# A nanobody against a HigA antidote protein: reading the interface

The starting design is a 125-residue nanobody (VHH) modelled against a HigA family addiction module antidote protein from Erythrobacteraceae. Every structure and binding effect here is a computed prediction, with no measurement behind it.

Target sequence, possibly one domain of the protein: MGTATQFRTEHPGHPGRFLKIKLIDERGISVTEAAKALGVARPSLSKLINQRVHLSPEMAVRLEKAFGFPLEAMMQMQTAFDIAEARKKNREIEVQPFQFVGTTSMSQSANREAVR

Starting nanobody: QVQLQESGGGLVQAGGSLRLSCAASGRTSSLWGIGWFRKAPGKEREFVAAINVWAGIIYYADSVKGRFAFSRDNAKNTVYLQMNSLKPEDTAVYYCVAASEYIKNVALAEKYNYWGQGTQVTVSS

Backbone model:
Amino acid sequence: MGTATQFRTEHPGHPGRFLKIKLIDERGISVTEAAKALGVARPSLSKLINQRVHLSPEMAVRLEKAFGFPLEAMMQMQTAFDIAEARKKNREIEVQPFQFVGTTSMSQSANREAVR
Amino acid sequence: QVQLQESGGGLVQAGGSLRLSCAASGRTSSLWGIGWFRKAPGKEREFVAAINVWAGIIYYADSVKGRFAFSRDNAKNTVYLQMNSLKPEDTAVYYCVAASEYIKNVALAEKYNYWGQGTQVTVSS
């Protein structure tokens, strides 16, 4: 039972690519028809399909209700994409680990007490 | 509607390596996952490795992590399993598998609706 699973992420696609293929192309419906079924404005869906915006949790709920795409799968897809994008920016973000001065002082104080 | 063809099996000495290939054809855009299971005589089918094709997340069974490496060539609709440091316990028929629905627990064999013919891997001591 308690099998731990190792994984690595390999070039995750934006959820918009998934929706272009599985929602629009495979089903043969227009963006207008899909947006109507989802209860959203056409431009909102179009931006998502064209990968201009993130998939929101609210939209993921709408996709599950209207088309049966599991909420967890859709959010997993967006999260994997976001992580991959964040890793690409790693070098551009210069941040040092936080050093808690109080913690360092407490350690030194504890050592001085032990010596006494 | 999806066909899976394995290759690369064979006989190898313990400590050796093999690379399995699985070519997928047909309506491959319908797939949520592709992976590998194995079956040794007298044992249940065992999960080895798989990918969630849309999220790009690769999963390994604990028994093979660090020794086996899963990879994918999307242009060729092919997945690979590089098997290093092989042990006699790895002896089995290896099946390429695929699922047309999202699988939360990738280790559940019954969730995979496409199975290849299998390729024999035999590791001698």
């Amino acid at each position: 039972m308690g099998t731990a699973t190792q994984f690595r992420t390999e070039h995750p696609g934006h959820p918009g690519r998934f929706l272009k293929i599985k929602l629009i192309d495979e089903r043969g419906i227009s963006v207008t028809e899909a947006a109507k079924a989802l209860g959203v404005a056409r431009p909102s869906l179009s931006k998502l399909i064209n990968q201009r915006v993130h998939l929101s949790p609210e939209m993921a709920v709408r996709l599950e209700k209207a088309f049966g795409f599991p909420l967890e799968a859709m959010m997993q897809m967006q999260t994997a994409f976001d992580i991959a994008e964040a890793r690409k920016k790693n070098r551009e973000i210069e941040v040092q680990p936080f050093q808690f001065v109080g913690t360092t002082s407490m350690s030194q104080s504890a050592n001085r007490e032990a010596v006494r | 509607q999806v066909q899976l063809q394995e290759s690369g099996g064979g006989l190898v000495q313990a400590g050796g390596s093999l690379r399995l290939s699985c070519a997928a054809s047909g309506r491959t855009s319908s797939l949520w996952g592709i992976g590998w299971f194995r079956k040794a005589p007298g044992k249940e089918r065992e999960f080895v490795a798989a990918i969630n094709v849309w999220a790009g997340i690769i999963y390994y069974a604990d028994s093979v992590k660090g020794r086996f490496a899963f990879s994918r060539d999307n242009a060729k609709n092919t997945v690979y399993l590089q098997m290093n440091s092989l042990k006699p316990e790895d002896t089995a028929v290896y099946y390429c598998v695929a699922a047309s629905e999202y699988i939360k627990n990738v280790a559940l064999a019954e969730k995979y609706n496409y199975w290849g013919q299998g390729t024999q891997v035999t590791v001698s001591s």

Numbering runs sequentially along each chain, without an antibody scheme. The nanobody's Trp32 (CDR1) and Trp54 (CDR2) rest on a helical surface around target Phe18 and Met77, while Tyr102 (CDR3) lies against target Pro70 and Ala73. Part of CDR2 runs along the target's N-terminal loop, making backbone hydrogen bonds to its Arg8 and Glu10. The binder's Arg27 and Arg72 form salt bridges with target Glu26 and Glu10, respectively.

Each mutant is built on the current lead, the best design up to that point, and compared with it. All changes are in the nanobody.

## CDR3 and CDR2 along the Ala73 helix

The first mutant combines Tyr102Trp and Asn105Asp. Tyr102 touches target Pro70 and Ala73, while Asn105 has no lasting contact. The pair is predicted to be beneficial and becomes the current lead. Trp102 keeps both contacts, extends to target Glu72 and hydrogen-bonds to target Gln76, whereas Asp105 stays unengaged. The larger indole is a plausible cause, although this mutant cannot separate the two changes.

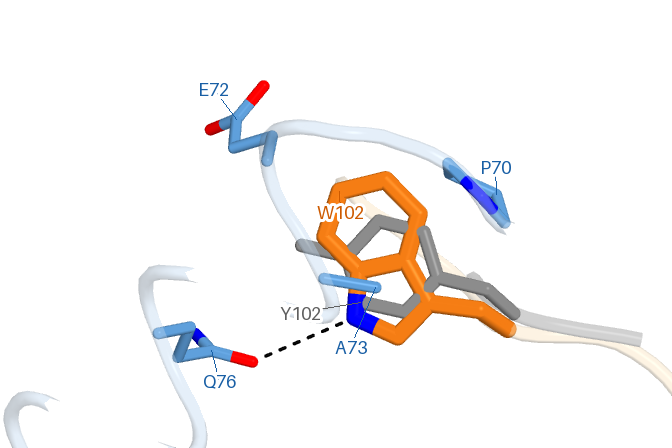
Tyr102Trp beside target Pro70, Glu72, Ala73 and Gln76, with the old side chain gray, the new one orange and target residues blue. Throughout, dashed lines are the polar contacts of just the one model drawn; a bond that most other predictions lack is treated as absent in the text.

Asn52Phe replaces a CDR2 amide that hydrogen-bonds to target Gln76. The change is predicted to be beneficial and is carried forward. Phe52 settles against target Ala73 and Met77, the binder's Ala55 gains contact with Met77, and Trp32 trades target Ala73 for Phe69. The binder's Tyr59 and Trp102 also lose hydrogen bonds to Gln76, so covering this nonpolar patch appears to be worth more than those polar contacts.

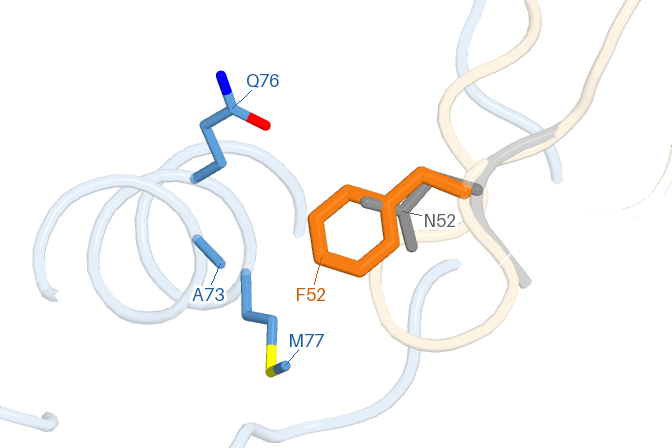
Asn52Phe with target Ala73, Gln76 and Met77.

## CDR1 near Lys22 and Glu26

Ser30Asn alters a residue that only grazes target Lys22. It is predicted to be neutral, and the current lead stays. Asn30 brushes target Lys22 and Glu26 without gripping either, as one might expect at the rim of an interface.

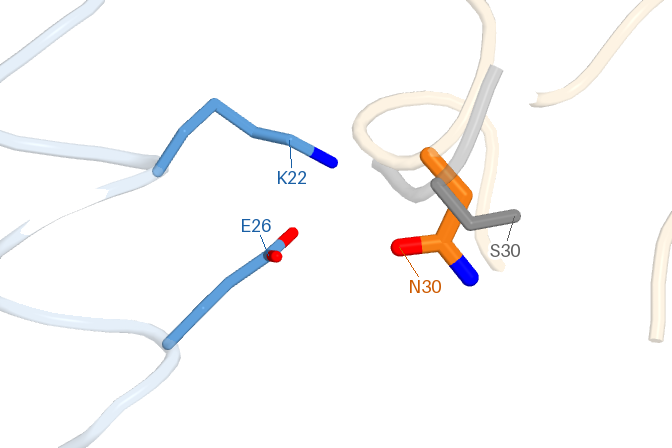
Ser30Asn near target Lys22 and Glu26.

The next mutant pairs Ser30Asn with Arg27Lys. In the current lead, Ser30 skims target Lys22, and Arg27 no longer holds its original salt bridge. Again the predicted effect is neutral, so neither change is kept. Lys27 comes just within reach of target Glu26 and Asn30 behaves as before, which probably adds too little to matter.

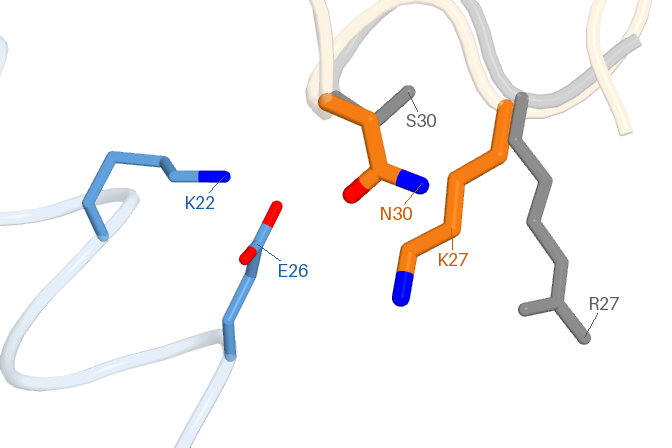
Ser30Asn and Arg27Lys with target Lys22 and Glu26.

## The CDR3 aromatic and the CDR2 surface

Trp102Phe shrinks the ring system that covers target Pro70, Glu72 and Ala73. This is predicted to be strongly deleterious. Phe102 retains Pro70 and Ala73 and touches target Gln76, but gives up Glu72. In CDR1, Trp32 moves from target Phe69 back to Ala73, and Ser29 loses a backbone hydrogen bond to target Lys22. The smaller ring may let the whole binder sit differently.

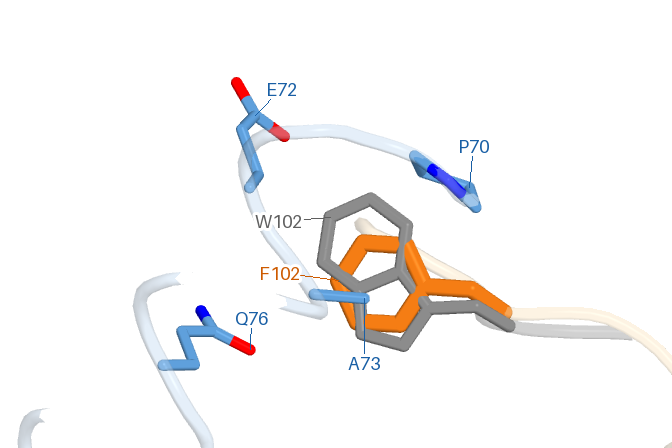
Trp102Phe beside target Pro70, Glu72, Ala73 and Gln76.

Ile58Thr and Lys104Ile come together. Ile58 lies against target Arg8 and Glu10, with a backbone hydrogen bond to Arg8, while Lys104 forms a salt bridge with target Glu72. The prediction is strongly deleterious, and the mutant has no reliable modelled placement. Removing the positive charge and trimming nonpolar surface could each contribute.

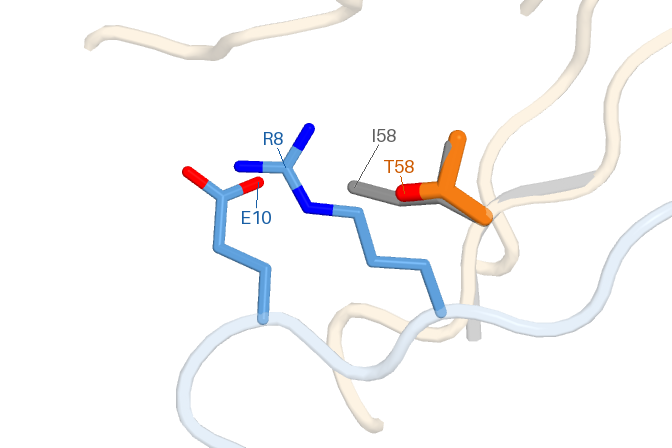
Ile58Thr, laid onto the earlier design's pose, with target Arg8 and Glu10.

Next are Val53Ile, Trp54Phe and Val106Asp. Val53 makes no steady contact, Trp54 spans target Phe18, Ile21, Lys22 and Met77, and Val106 grazes target Thr5. Together they are predicted to be strongly deleterious. Phe54 misses Ile21, and neither Ile53 nor Asp106 engages the target. The binder's Gly56 and Ile58 lose their backbone hydrogen bonds to the N-terminal loop. New contacts with target Thr5, Phe7 and Thr9 suggest that this loop shifts, without making up the loss.

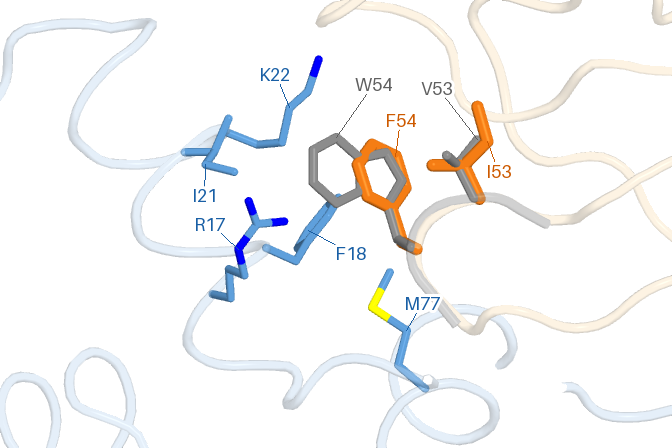
Trp54Phe and Val53Ile with target Arg17, Phe18, Ile21, Lys22 and Met77.

## CDR1 and the surface around Phe18 and Met77

Arg27Lys now appears alone, at a position with no persistent target contact. The swap is predicted to be neutral and is not kept. Lys27 is just as unengaged, and it carries the same charge.

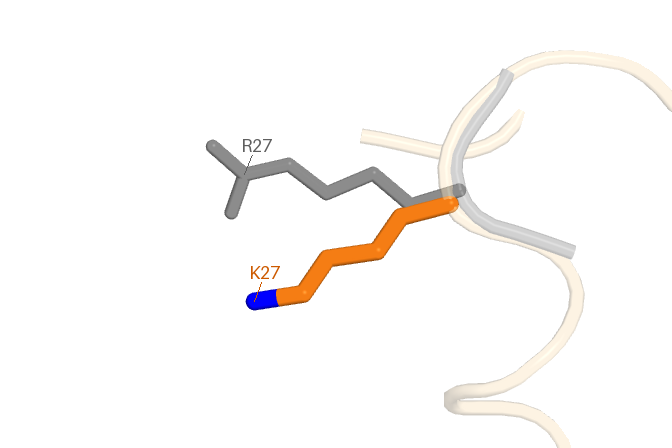
Arg27Lys, with no target residue close enough to be drawn.

Trp32Ile and Ala55Ile change two residues that meet target Met77, with Trp32 also touching target Phe18 and Phe69. The combination is predicted to be strongly deleterious, leaving no dependable pose from which to read contacts. Isoleucine may leave a gap at 32, crowd position 55, or both. Keeping a side chain hydrophobic does not ensure that it fits.

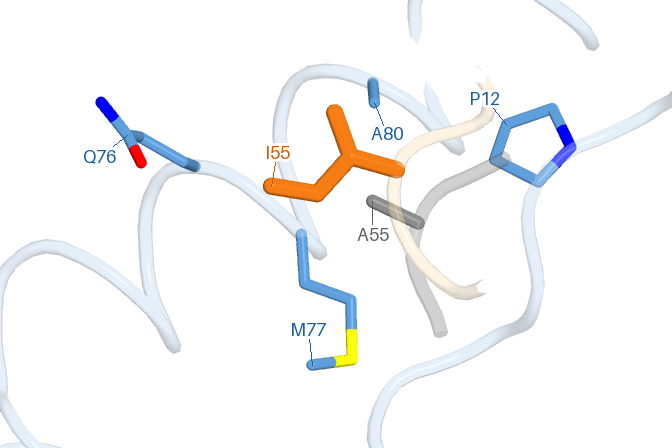
Ala55Ile among target Pro12, Gln76, Met77 and Ala80.

Another mutant carries Trp54Phe, Trp102Tyr and Lys104Leu. Trp54 covers target Phe18, Ile21, Lys22 and Met77, Trp102 covers target Pro70, Glu72 and Ala73, and Lys104 pairs with Glu72. A strongly deleterious effect is predicted. Phe54 loses Ile21 while gaining a backbone hydrogen bond to target Gly13, Tyr102 keeps only Pro70, and Leu104 touches Glu72 but cannot pair with its charge. The binder's Phe52 also leaves Ala73 and Met77, and Trp32 swaps Phe69 for Ala73, so the loosening seems to spread beyond the changed sites.

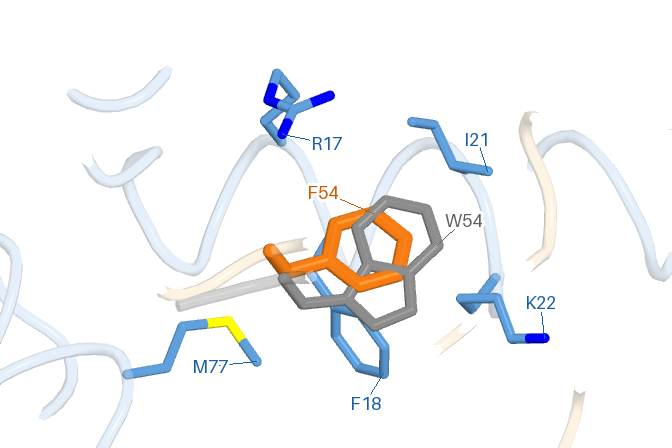
Trp54Phe, from the triple mutant, with target Arg17, Phe18, Ile21, Lys22 and Met77.

What does Trp54Phe do alone, given the tryptophan's contacts with target Phe18, Ile21, Lys22 and Met77? It is predicted to be deleterious, though less so than either triple mutant containing it. Phe54 again makes the backbone bond to target Gly13 and again falls short of Ile21. The site appears to need the indole's full reach.

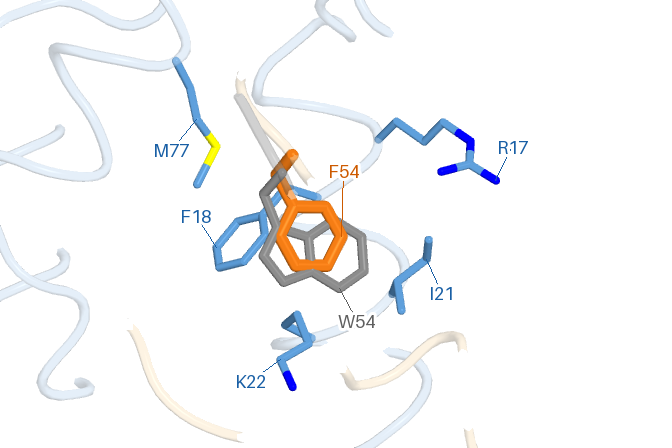
Trp54Phe alone, with target Arg17, Phe18, Ile21, Lys22 and Met77.

## The N-terminal loop and the neighboring aromatics

Gly56Asp, Ile57His and Ala107Ile all face the target's N-terminal loop. Gly56 makes a backbone hydrogen bond to target Glu10, Ile57 rests on target Phe7 and Gln76, and Ala107 skims target Thr3. This set is predicted to be strongly deleterious, and its position on the target is uncertain. Aspartate could restrict the backbone or repel Glu10, and histidine may suit Phe7 less well, but neither explanation is isolated.

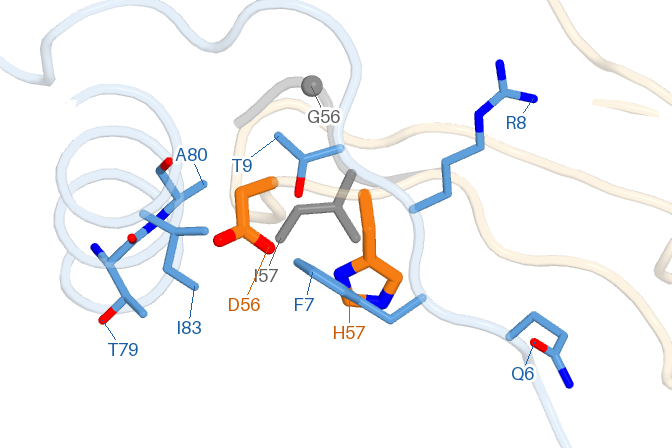
Ile57His and Gly56Asp, laid onto the earlier design's pose, with target Gln6, Phe7, Arg8, Thr9, Thr79, Ala80 and Ile83.

Trp32Phe, Trp54Phe and Trp102Tyr replace three indoles at once. Trp32 and Trp54 share target Phe18 and Met77, while Trp102 lies over target Pro70, Glu72 and Ala73. The mutant is predicted to be strongly deleterious and yields no trustworthy binding geometry. Three smaller rings probably leave too much surface uncovered, though the share due to position 32 is unknown.

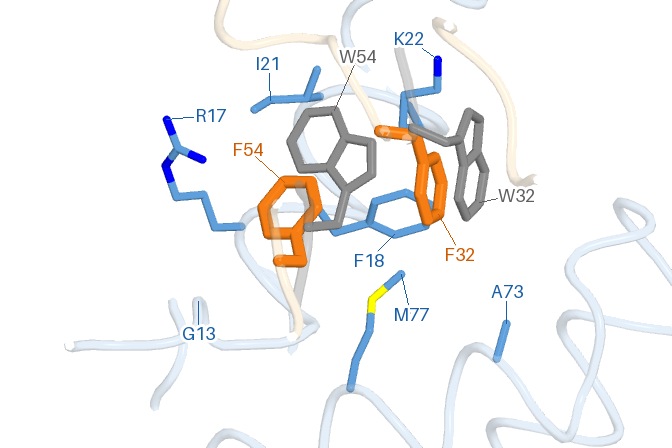
Trp54Phe and Trp32Phe with target Gly13, Arg17, Phe18, Ile21, Lys22, Ala73 and Met77.

Gly56Asp returns with Ser29Ala and Tyr59Trp. Ser29 and Gly56 make backbone hydrogen bonds to target Lys22 and Glu10, respectively, and Tyr59 touches target Thr5. The computed effect is deleterious. Both bonds disappear: Ala29 only brushes target Lys22 and Glu26, and Asp56 grazes target Thr9. Trp59 finds no stable partner, and the binder's Ile58 loses its backbone bond to Arg8 and its contact with Glu10. CDR2 seems to pull away from the loop, although no single change can be blamed.

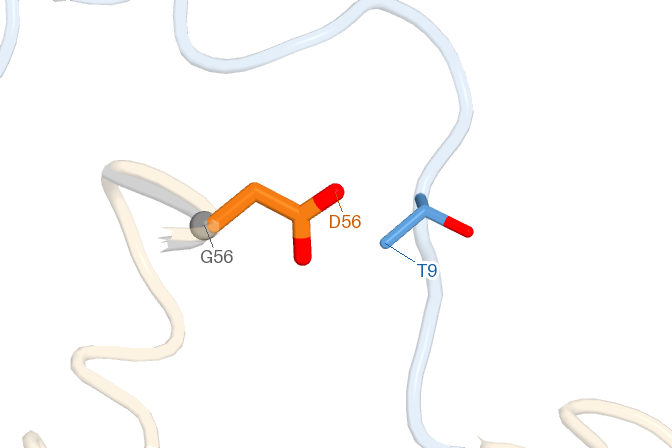
Gly56Asp near target Thr9, with the old binder laid onto the new pose.

Phe52Leu, Trp102Phe and Lys104His alter the residues facing one target helix. Phe52 sits on target Ala73 and Met77, Trp102 on target Pro70, Glu72 and Ala73, and Lys104 forms the salt bridge to Glu72. These are predicted to be strongly deleterious, with no convincing pose. Trp102Phe alone already carries a large predicted cost, so this says little about the other two, though a mostly uncharged histidine is an unlikely substitute for lysine.

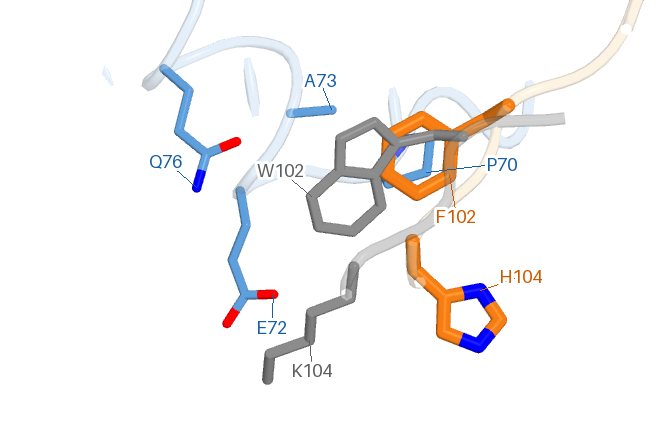
Trp102Phe and Lys104His with target Pro70, Glu72, Ala73 and Gln76.

## CDR1 and the CDR3 contact at Glu72

Arg27Lys, Ser30Met and Gly33Ile all fall in CDR1. Ser30 lightly touches target Lys22, and the other two have no steady contacts. The trio is predicted to be beneficial and becomes the current lead. Lys27 grazes target Glu26, Met30 grazes Lys22 and Ile33 remains unengaged, so the contacts do not explain the gain. Since Arg27Lys is predicted to be neutral alone, one guess is that Met30 or Ile33 steadies the loop around Trp32.

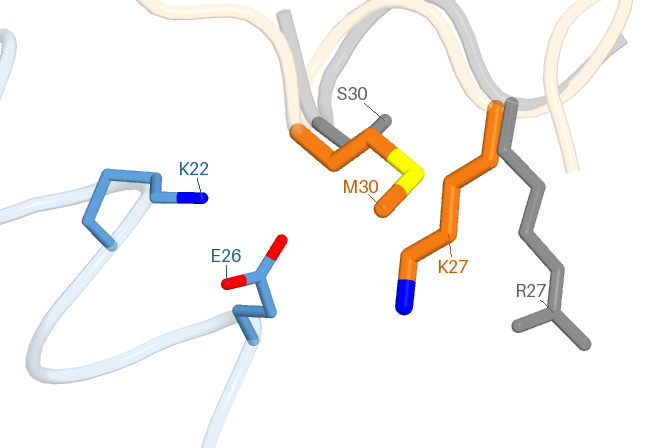
Ser30Met and Arg27Lys near target Lys22 and Glu26.

Ser29Met, Trp32Arg and Tyr59Lys follow. Ser29 has its backbone bond to target Lys22, Trp32 contacts target Phe18, Phe69 and Met77, and Tyr59 now touches target Ala4. The prediction for this mutant is strongly deleterious. The binder adopts a different pose, in which none of the new residues holds the target. Placing a charged arginine against a hydrophobic patch is a likely contributor, but the other changes may matter too.

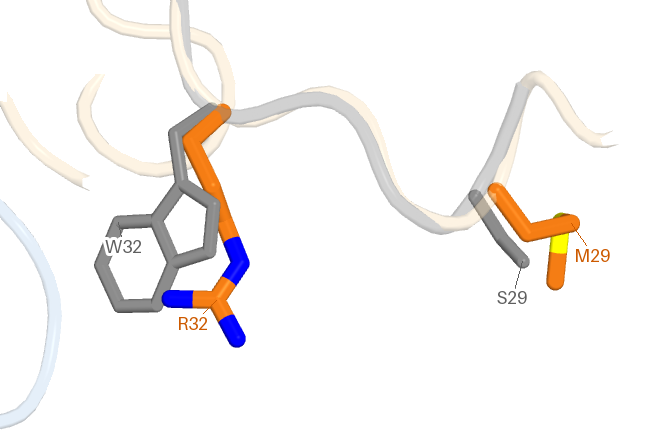
Trp32Arg and Ser29Met, with the old binder laid onto the new pose and no target residue close enough to be drawn.

Trp102Tyr restores the original residue where the indole touches target Pro70, Glu72 and Ala73. The reversion is predicted to be deleterious, and Trp102 stays. Tyr102 keeps Pro70 and Ala73 and hydrogen-bonds to target Gln76, but loses Glu72, while the binder's Lys104 loses its salt bridge there. Both smaller aromatics miss Glu72, which suggests that reaching it is part of tryptophan's advantage.

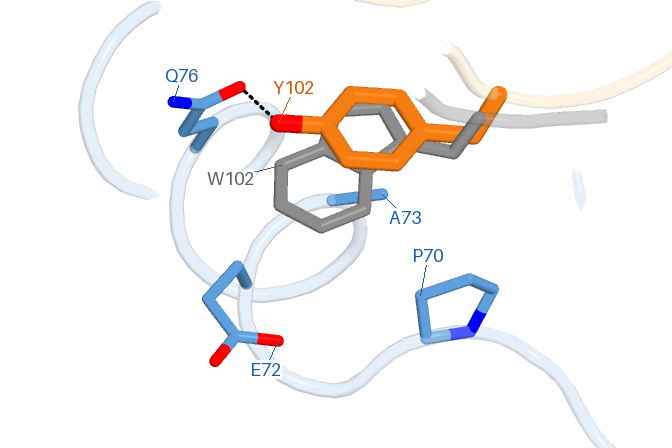
Trp102Tyr beside target Pro70, Glu72, Ala73 and Gln76.

## What this target wants from a binder

The best design carries Arg27Lys, Ser30Met, Gly33Ile, Asn52Phe, Tyr102Trp and Asn105Asp. It is predicted to bind far better than the start, with a confidently modelled interface.

Final nanobody: QVQLQESGGGLVQAGGSLRLSCAASGKTSMLWIIGWFRKAPGKEREFVAAIFVWAGIIYYADSVKGRFAFSRDNAKNTVYLQMNSLKPEDTAVYYCVAASEWIKDVALAEKYNYWGQGTQVTVSS

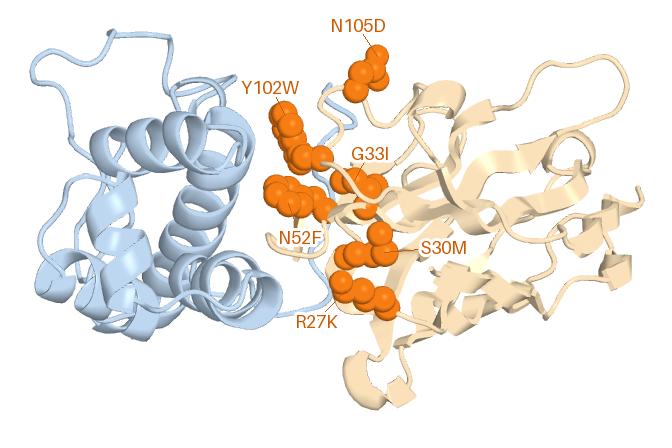
The whole final complex, with the target pale blue, the binder pale orange and side chains that differ from the start as orange spheres.

The predictions favor large aromatics across the target's helical face. Single changes support Phe52 over asparagine on target Ala73 and Met77, Trp54 over phenylalanine for reaching target Ile21, and Trp102 over either smaller aromatic on target Pro70, Glu72 and Ala73. Trp32 on target Phe18, Phe69 and Met77, and a positive Lys104 opposite target Glu72, also look worth keeping, although they are only ever replaced alongside other changes.

With the same caveat, the predictions favor a small Ala55 against target Met77, Ser29 beside target Lys22, and leaving binder residues 56 to 59 intact along the N-terminal loop. Conservative swaps at binder positions 27 and 30 make little predicted difference, while the CDR1 set containing Met30 and Ile33 is favored for unclear reasons. Avoid shrinking the tryptophans, putting charge on the hydrophobic patch, or giving up nonpolar coverage for a hydrogen bond to target Gln76.